Shaping a nanobody against excinuclease ABC subunit C

The starting design is a nanobody that rests its three binding loops on the strands, helices and connecting loops of excinuclease ABC subunit C from Candidatus Giovannonibacteria, or possibly one domain of that protein. All structures and binding changes here are computational predictions, not experimental observations.

Target sequence: MYFVYVLQSQKDGIIHIGSTGNVEKRLLAHNAGKVSYTKHKKPWQLIYREEVRDKHRAFSLERFYKTPQGQSILKKKIESKSQA

Starting nanobody sequence: QVQLVESGGGSVQAGGSLRLSCVASGDVDSINIVGWFRQAPGKEREGVAALFKVFRSTYYADSVKGRFTVSLDNAKNTVYLQMNSLKPEDTALYYCAARLGLLGHPLSPDEYDYWGQGTQVTVSA

Backbone model:
Amino acid sequence: MYFVYVLQSQKDGIIHIGSTGNVEKRLLAHNAGKVSYTKHKKPWQLIYREEVRDKHRAFSLERFYKTPQGQSILKKKIESKSQA
Amino acid sequence: QVQLVESGGGSVQAGGSLRLSCVASGDVDSINIVGWFRQAPGKEREGVAALFKVFRSTYYADSVKGRFTVSLDNAKNTVYLQMNSLKPEDTALYYCAARLGLLGHPLSPDEYDYWGQGTQVTVSA
Repeated sequence: MYFVYVLQSQKDGIIHIGSTGNVEKRLLAHNAGKVSYTKHKKPWQLIYREEVRDKHRAFSLERFYKTPQGQSILKKKIESKSQA
Repeated sequence: QVQLVESGGGSVQAGGSLRLSCVASGDVDSINIVGWFRQAPGKEREGVAALFKVFRSTYYADSVKGRFTVSLDNAKNTVYLQMNSLKPEDTALYYCAARLGLLGHPLSPDEYDYWGQGTQVTVSA
């Protein structure tokens, strides 16, 4: 079981999209400064996550969400969740 | 195509408040981020605040944090900038801008696709 997640830097507002098998552990690693390309923008807040069935599909979805077409789909998914 | 119209600018004394409005029309569903920018005479345009529409998350420049609040009325396609505890250094032409892309720095003006005409805010000592 894997996840695609979205973080927002509380330092400069930049969005980071990633994938992981464990969102809680990955967020702690980002905020502990253990991820080199995100350490200078900590602290990070988790603002979205989505379950994906395996690592390969999660990585493919992460790459898709980094495209304009993928961001349109992501927006619609989040909007349907927030209706609850 | 997106059109943005700002309103609510004016003159106030230091310590006062103003609320700016930005009404979006056209292809508003394509917008991911709405930003507020300002430009004082002789200075470069600078980012003030950004709203990430779908996440309902916000980001503020350090100079306005705690004093300014951005909010969205999605039914009216209107973004507000509530400006409290205004200072003379807040005097500027304020712009609303819309951004289609989600990635990159939220207060980088080069990343914004559509711009309003601006509304003047003047704060006297």

Residues are numbered sequentially along each chain, not by an antibody scheme. CDR1 makes backbone hydrogen bonds to target K75. CDR2 spreads from target Q8 and the loop after it across I15 and I47 to the helix bearing K75, I78 and E79. CDR3 lies over target D12 to I15 and reaches I17, K66 and Q71. Every mutation is made in the nanobody, and each design is compared with the parent sequence, the best one so far.

1. What happens with D29P/F55A? In CDR1, D29 makes a backbone hydrogen bond to target K75, while F55 in CDR2 rests on target V6, I47 and I78. The design is expected to be a weaker binder and is set aside. No reliable bound structure emerges. Proline restricts the backbone and alanine leaves a hydrophobic patch uncovered, so either could be responsible.

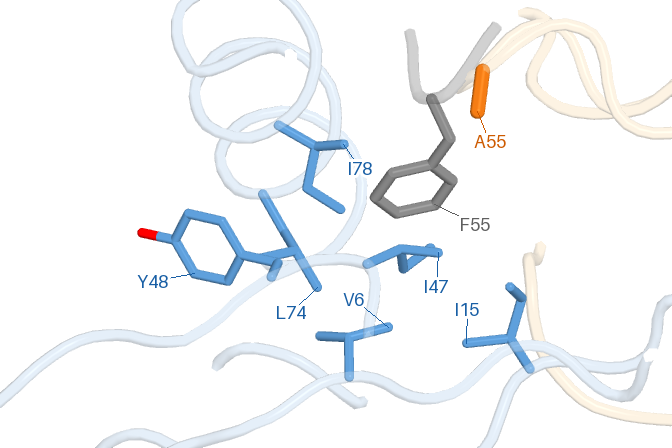
F55A near target V6, I47 and I78, with the old side chain in gray, the new one in orange and target residues in blue. Only one of the repeated predictions is pictured each time, with dashes for its possible hydrogen bonds; the text follows the consensus of the predictions, so the two can differ.

2. Is there room for F52W in CDR2, where the phenylalanine lies against target I15? This mutation is computed to be unfavorable, and F52 stays. The variant has no convincing placement on the target, perhaps because the site suits the phenyl ring's particular size and shape.

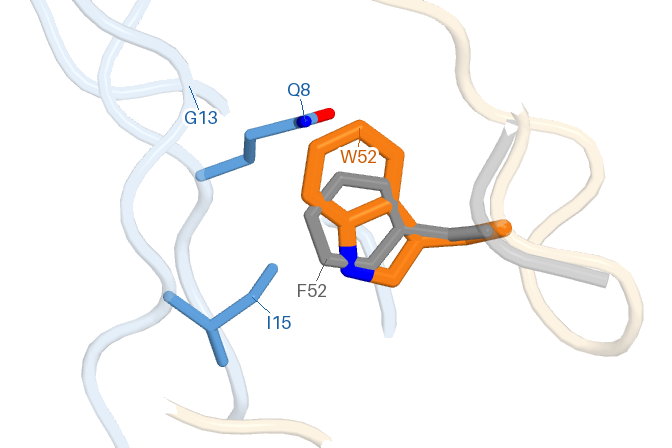
F52W beside target Q8, G13 and I15.

3. What does V54I/S57T do in CDR2, where V54 touches target K75, I78 and E79 and S57 hydrogen-bonds to target Q8? The prediction is essentially level, so the parent sequence stands. Both new residues keep the same partners, as might be expected when each adds only one carbon. Nanobody K53 no longer sits near the like charge of target K75, without evident net benefit.

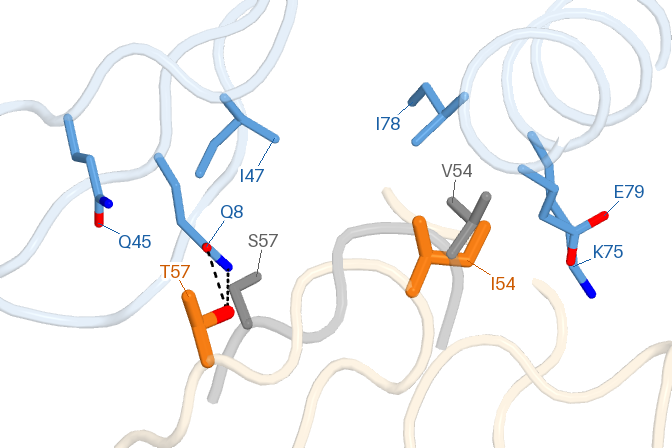
V54I/S57T with target Q8, K75, I78 and E79.

4. How does F55I fare, putting a branched side chain where the ring covers target V6, I47 and I78? It comes out ahead in the prediction and becomes the parent sequence. I55 retains only I47, but nanobody N32 now meets target K75, and Y59 gains contact with target Q8 and a hydrogen bond to the S9 backbone. Target K75 loses both its bond to nanobody I31 and its close approach to K53. A smaller but still hydrophobic residue may let the loops settle better.

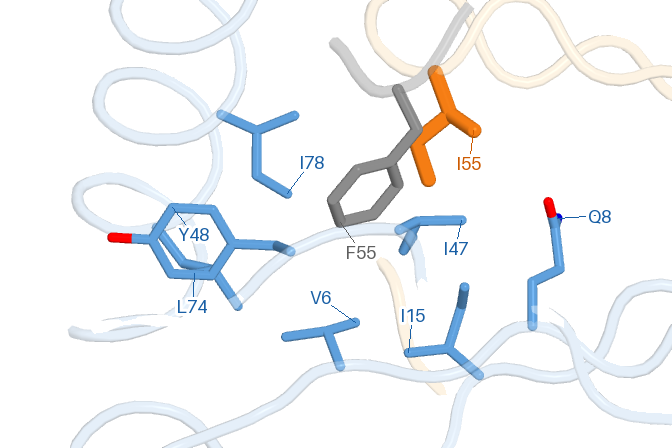
F55I among target V6, Q8, I47 and I78.

5. What about V54H/G104D? V54 sits against target K75, I78 and E79, and G104 in CDR3 just grazes target I14. The design falls far behind in the prediction and is dropped. Its binding position is uncertain. Histidine may fit poorly against the helix, or aspartate may put a charge beside a hydrophobic residue while costing the loop glycine's flexibility.

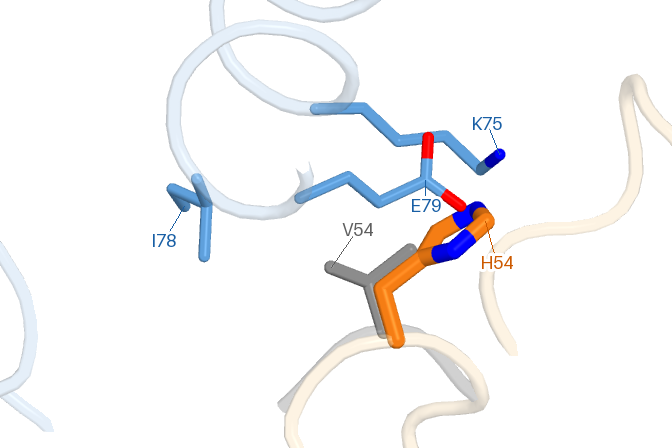
V54H, laid onto the earlier design's pose, with target K75, I78 and E79.

6. Does N32D/S57T change the picture, given that N32 in CDR1 leans on target K75 and S57 hydrogen-bonds to target Q8? This design is expected to be a stronger binder, and both mutations are kept. D32 adds a salt bridge to the lysine, while T57 keeps its hydrogen bond and also presses against Q8. The charge pair is an appealing explanation, but neither mutation is tested alone.

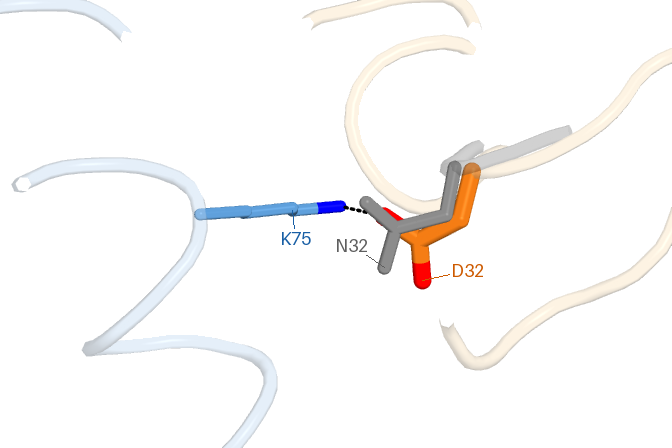
N32D next to target K75.

7. What follows from R99K/H105P in CDR3, where R99 has no lasting target contact and H105 lies on target I14? The pair is computed to be favorable and joins the parent sequence. K99 still has no steady partner and P105 still rests on I14, so the contacts do not explain the gain. An effect on the loop's shape is possible.

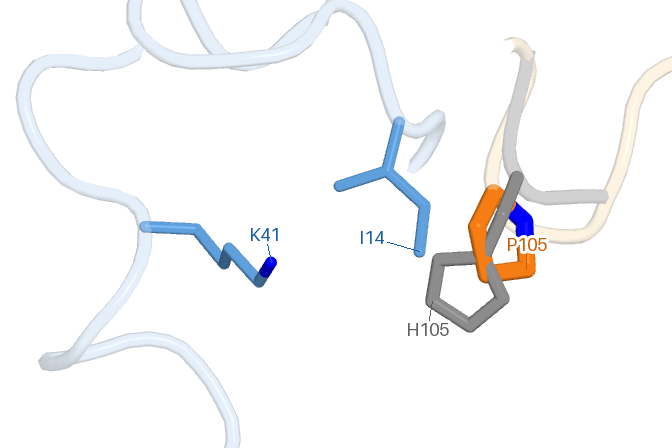
H105P with target I14 and K41.

8. Can Y59R stand in for the CDR2 tyrosine, which lies along target Q8, Q10, D12 and G13 and hydrogen-bonds to Q8 and the S9 backbone? The design comes out behind in the prediction, so Y59 remains. Arginine touches only D12 and G13, and nanobody T57 loses its packing against Q8. A positive charge near D12 apparently cannot replace the flat ring and its hydroxyl.

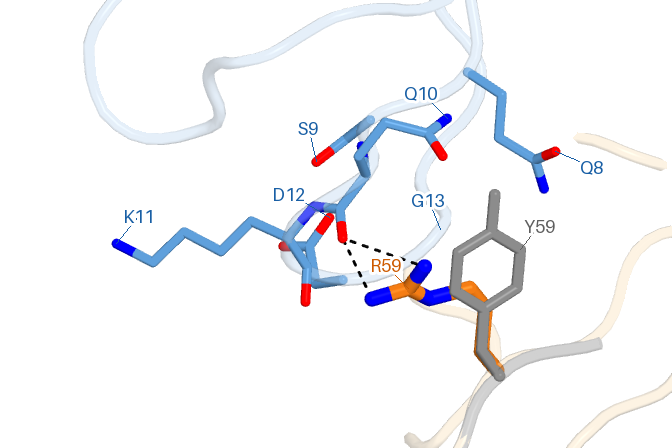
Y59R along target Q8 to G13.

9. How does P105R behave, replacing the proline that rests on target I14? Predicted binding hardly moves, and the proline is retained. Arginine only brushes I14, which suggests that neither close packing nor proline's rigidity is essential here.

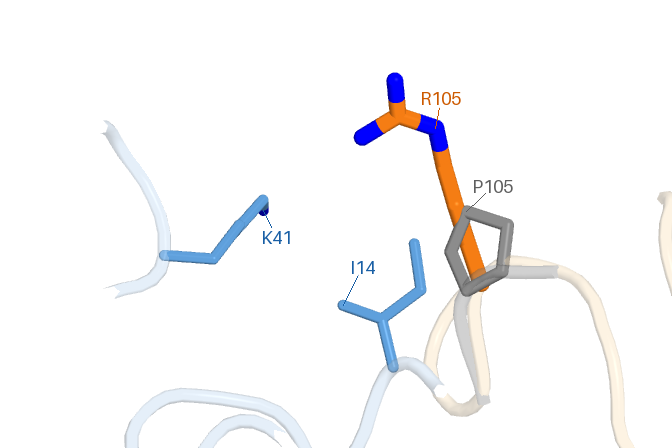
P105R near target I14 and K41.

10. What is the effect of F52G/Y59A? F52 covers target G13 and I15, and Y59 lines the stretch from target Q8 to G13. The design is expected to be a much weaker binder and is discarded. No dependable complex is obtained. Removing both rings probably strips away much of CDR2's contact surface, though the share of each is unknown.

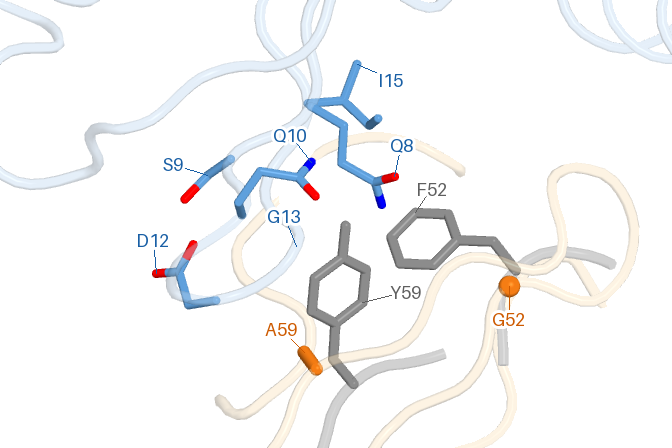
F52G/Y59A with target Q8, S9, Q10, D12, G13 and I15.

11. Where does G101A/L103K lead? In CDR3, G101 lightly touches target Q71, while L103 nestles among target I15, I17, K66 and Q71. The combination is computed to be strongly unfavorable and is not kept. It yields no trustworthy binding arrangement. Lysine would bring a positive charge next to hydrophobic residues and K66, a plausible penalty, but losing the glycine could also strain the loop.

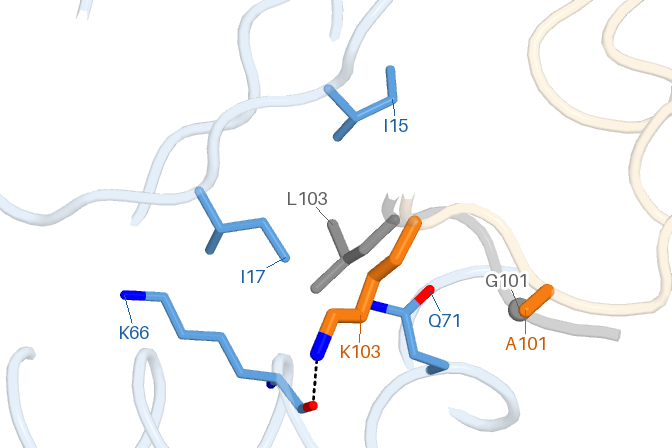
G101A/L103K with target I15, I17, K66 and Q71.

12. And Y59K, at the tyrosine that hydrogen-bonds to target Q8 and S9 and covers the adjoining loop? A weaker binder is expected, leaving the parent sequence unchanged. Lysine contacts only target D12, with no salt bridge. As with arginine, a flexible charged chain seems a poor match for a surface that tyrosine both covers and bonds to.

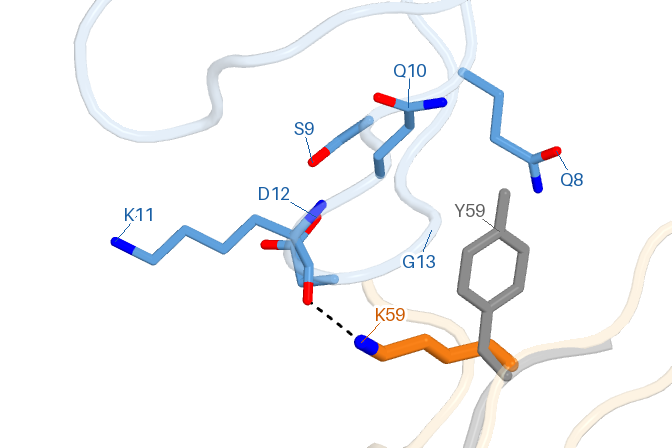
Y59K along target Q8 to G13.

13. What does T57Q do, lengthening the residue that touches and hydrogen-bonds to target Q8? It comes out far behind in the prediction, and T57 stays. Glutamine leaves Q8 for target I47, while nanobody I55 shifts from I47 to target K75 and I78. Y59 loses its bond to Q8 and gains one to the target K11 backbone, and D29 loses its bond to K75. The longer side chain appears to disturb an arrangement that short serine or threonine supports.

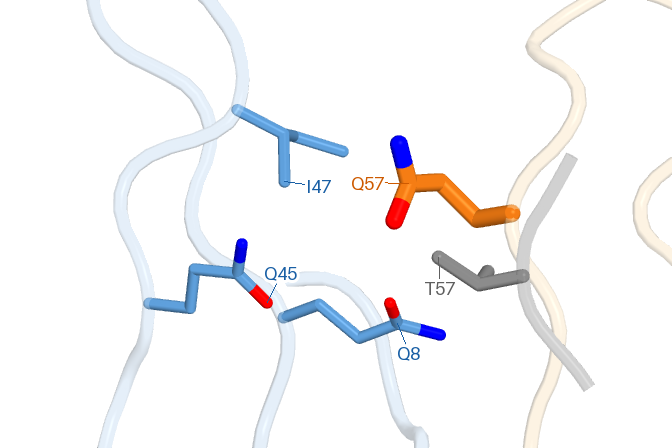
T57Q with target Q8, Q45 and I47.

14. Does L107F matter, at a CDR3 position with no persistent target contact? The mutation is computed to be favorable and is carried forward. F107 reaches target D12, and nanobody L102 gains contact with target K75. The larger ring probably extends the interface at its edge and may help seat CDR3.

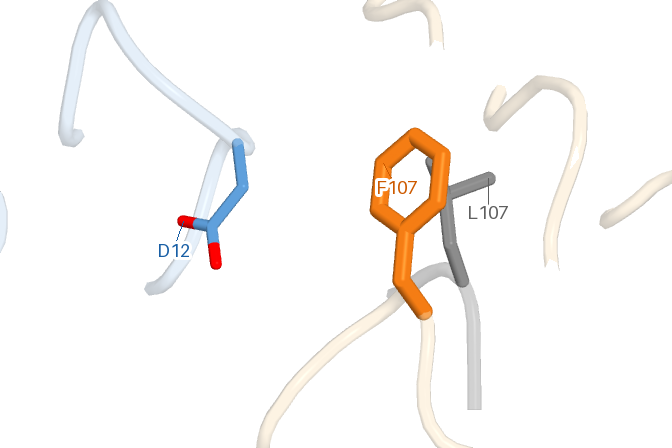
F107 from the L107F mutation beside target D12.

15. How does F52T compare with the phenylalanine lying over target G13 and I15? The design is expected to be a far weaker binder, so F52 is retained. Threonine loses both contacts and merely skims target Q8. Nanobody V54 picks up target I78, but Y59 loses its bond to the S9 backbone. Taken with the tryptophan result, this suggests a site that needs a phenyl-sized group.

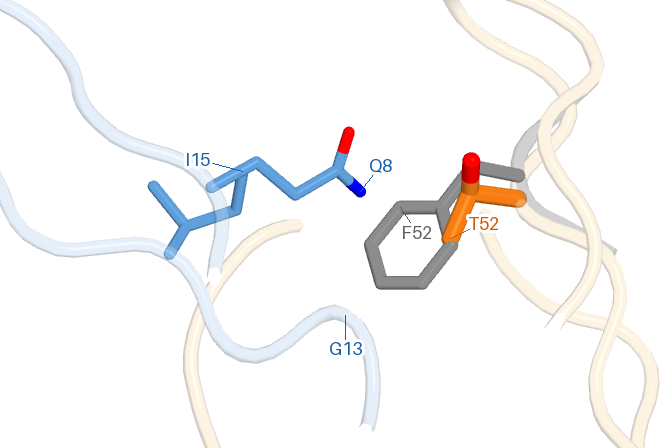
F52T with target Q8, G13 and I15.

16. What comes of E111S, at a CDR3 glutamate without a steady target partner? The computed effect is neutral, and the mutation is not adopted. Serine makes no lasting contact either, so the charge here seems to matter little.

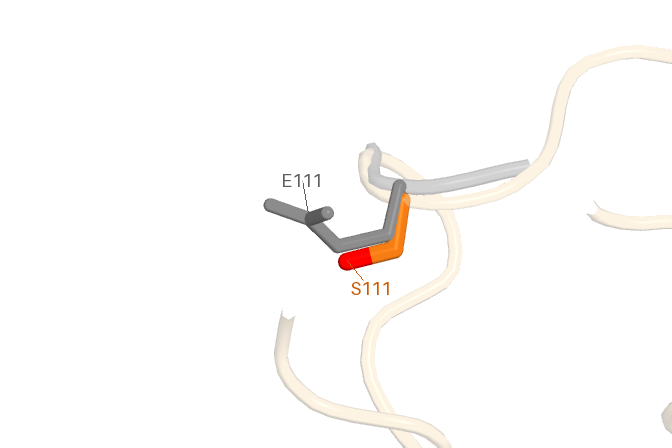
E111S, with no target residue close enough to draw.

17. What happens under T57V/P106E? T57 touches and hydrogen-bonds to target Q8, and P106 in CDR3 lies on target G13 and I14. The design lands far behind in the prediction and is dropped. It cannot be placed on the target with confidence. Valine lacks threonine's hydroxyl, and glutamate trades a compact nonpolar ring for a negative charge near target I14 and D12, so either or both may be costly.

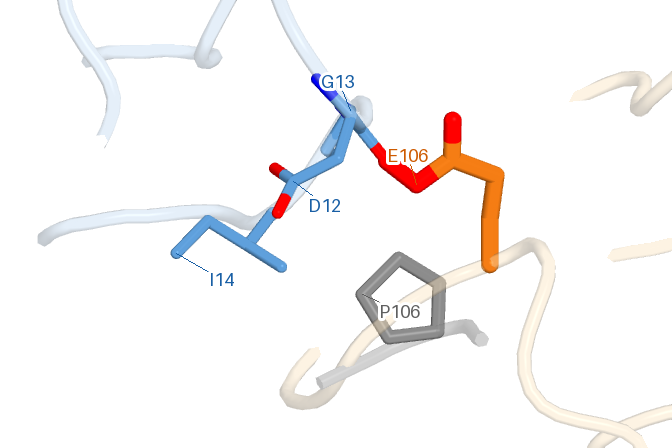
P106E near target D12, G13 and I14.

18. How does V28I/E111S fare, when neither V28 in CDR1 nor E111 in CDR3 stays in touch with the target? It comes out about even in the prediction, and the parent sequence holds. Neither replacement gains a steady contact, consistent with both lying outside the interface.

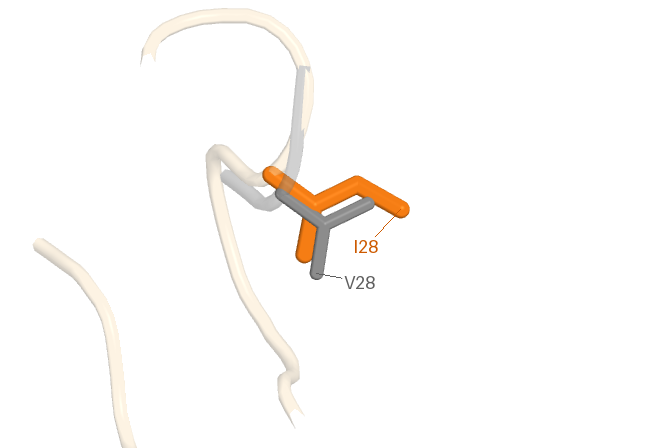
V28I, with no target residue near enough to show.

The best design carries N32D/F55I/S57T/R99K/H105P/L107F. It is expected to be a much stronger binder than the starting nanobody, and its interface is modelled with confidence.

Final nanobody sequence: QVQLVESGGGSVQAGGSLRLSCVASGDVDSIDIVGWFRQAPGKEREGVAALFKVIRTTYYADSVKGRFTVSLDNAKNTVYLQMNSLKPEDTALYYCAAKLGLLGPPFSPDEYDYWGQGTQVTVSA

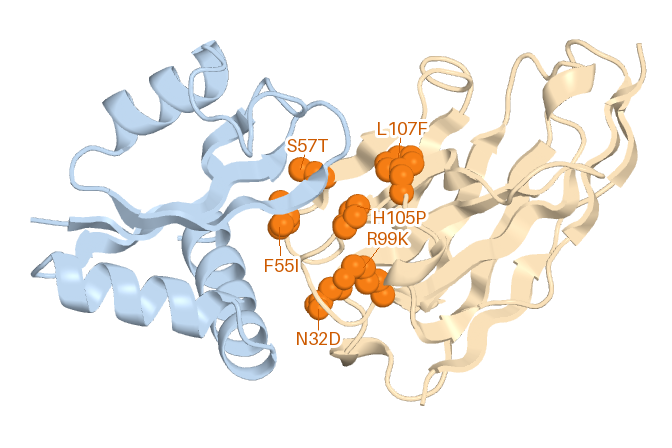
The final complex, with the target in pale blue, the nanobody in pale orange and side chains that differ from the start as orange spheres.

Against this target, the predictions favor a CDR2 fitted closely to the stretch from target Q8 to I15. That means phenylalanine at 52 over G13 and I15, a short hydroxyl-bearing residue at 57 for Q8, and tyrosine at 59 to cover the loop and bond to Q8 and S9. Isoleucine at 55 suits target I47, and a small branched hydrophobe at 54 suits the helix at K75 and E79.

The favored design also pairs aspartate at 32 with target K75. In CDR3, leucines at 102 and 103 make backbone hydrogen bonds to target Q71, with L103 also covering I15 and I17, while proline at 106 lies on G13 and I14 and phenylalanine at 107 reaches D12. Positions 28, 105 and 111 tolerate the substitutions tried.

The predictions argue against resizing the side chain at 52, putting glutamine at 57, or replacing Y59 with a positive residue. Charges at 103, 104 and 106 also look risky, although each is tested only alongside another mutation.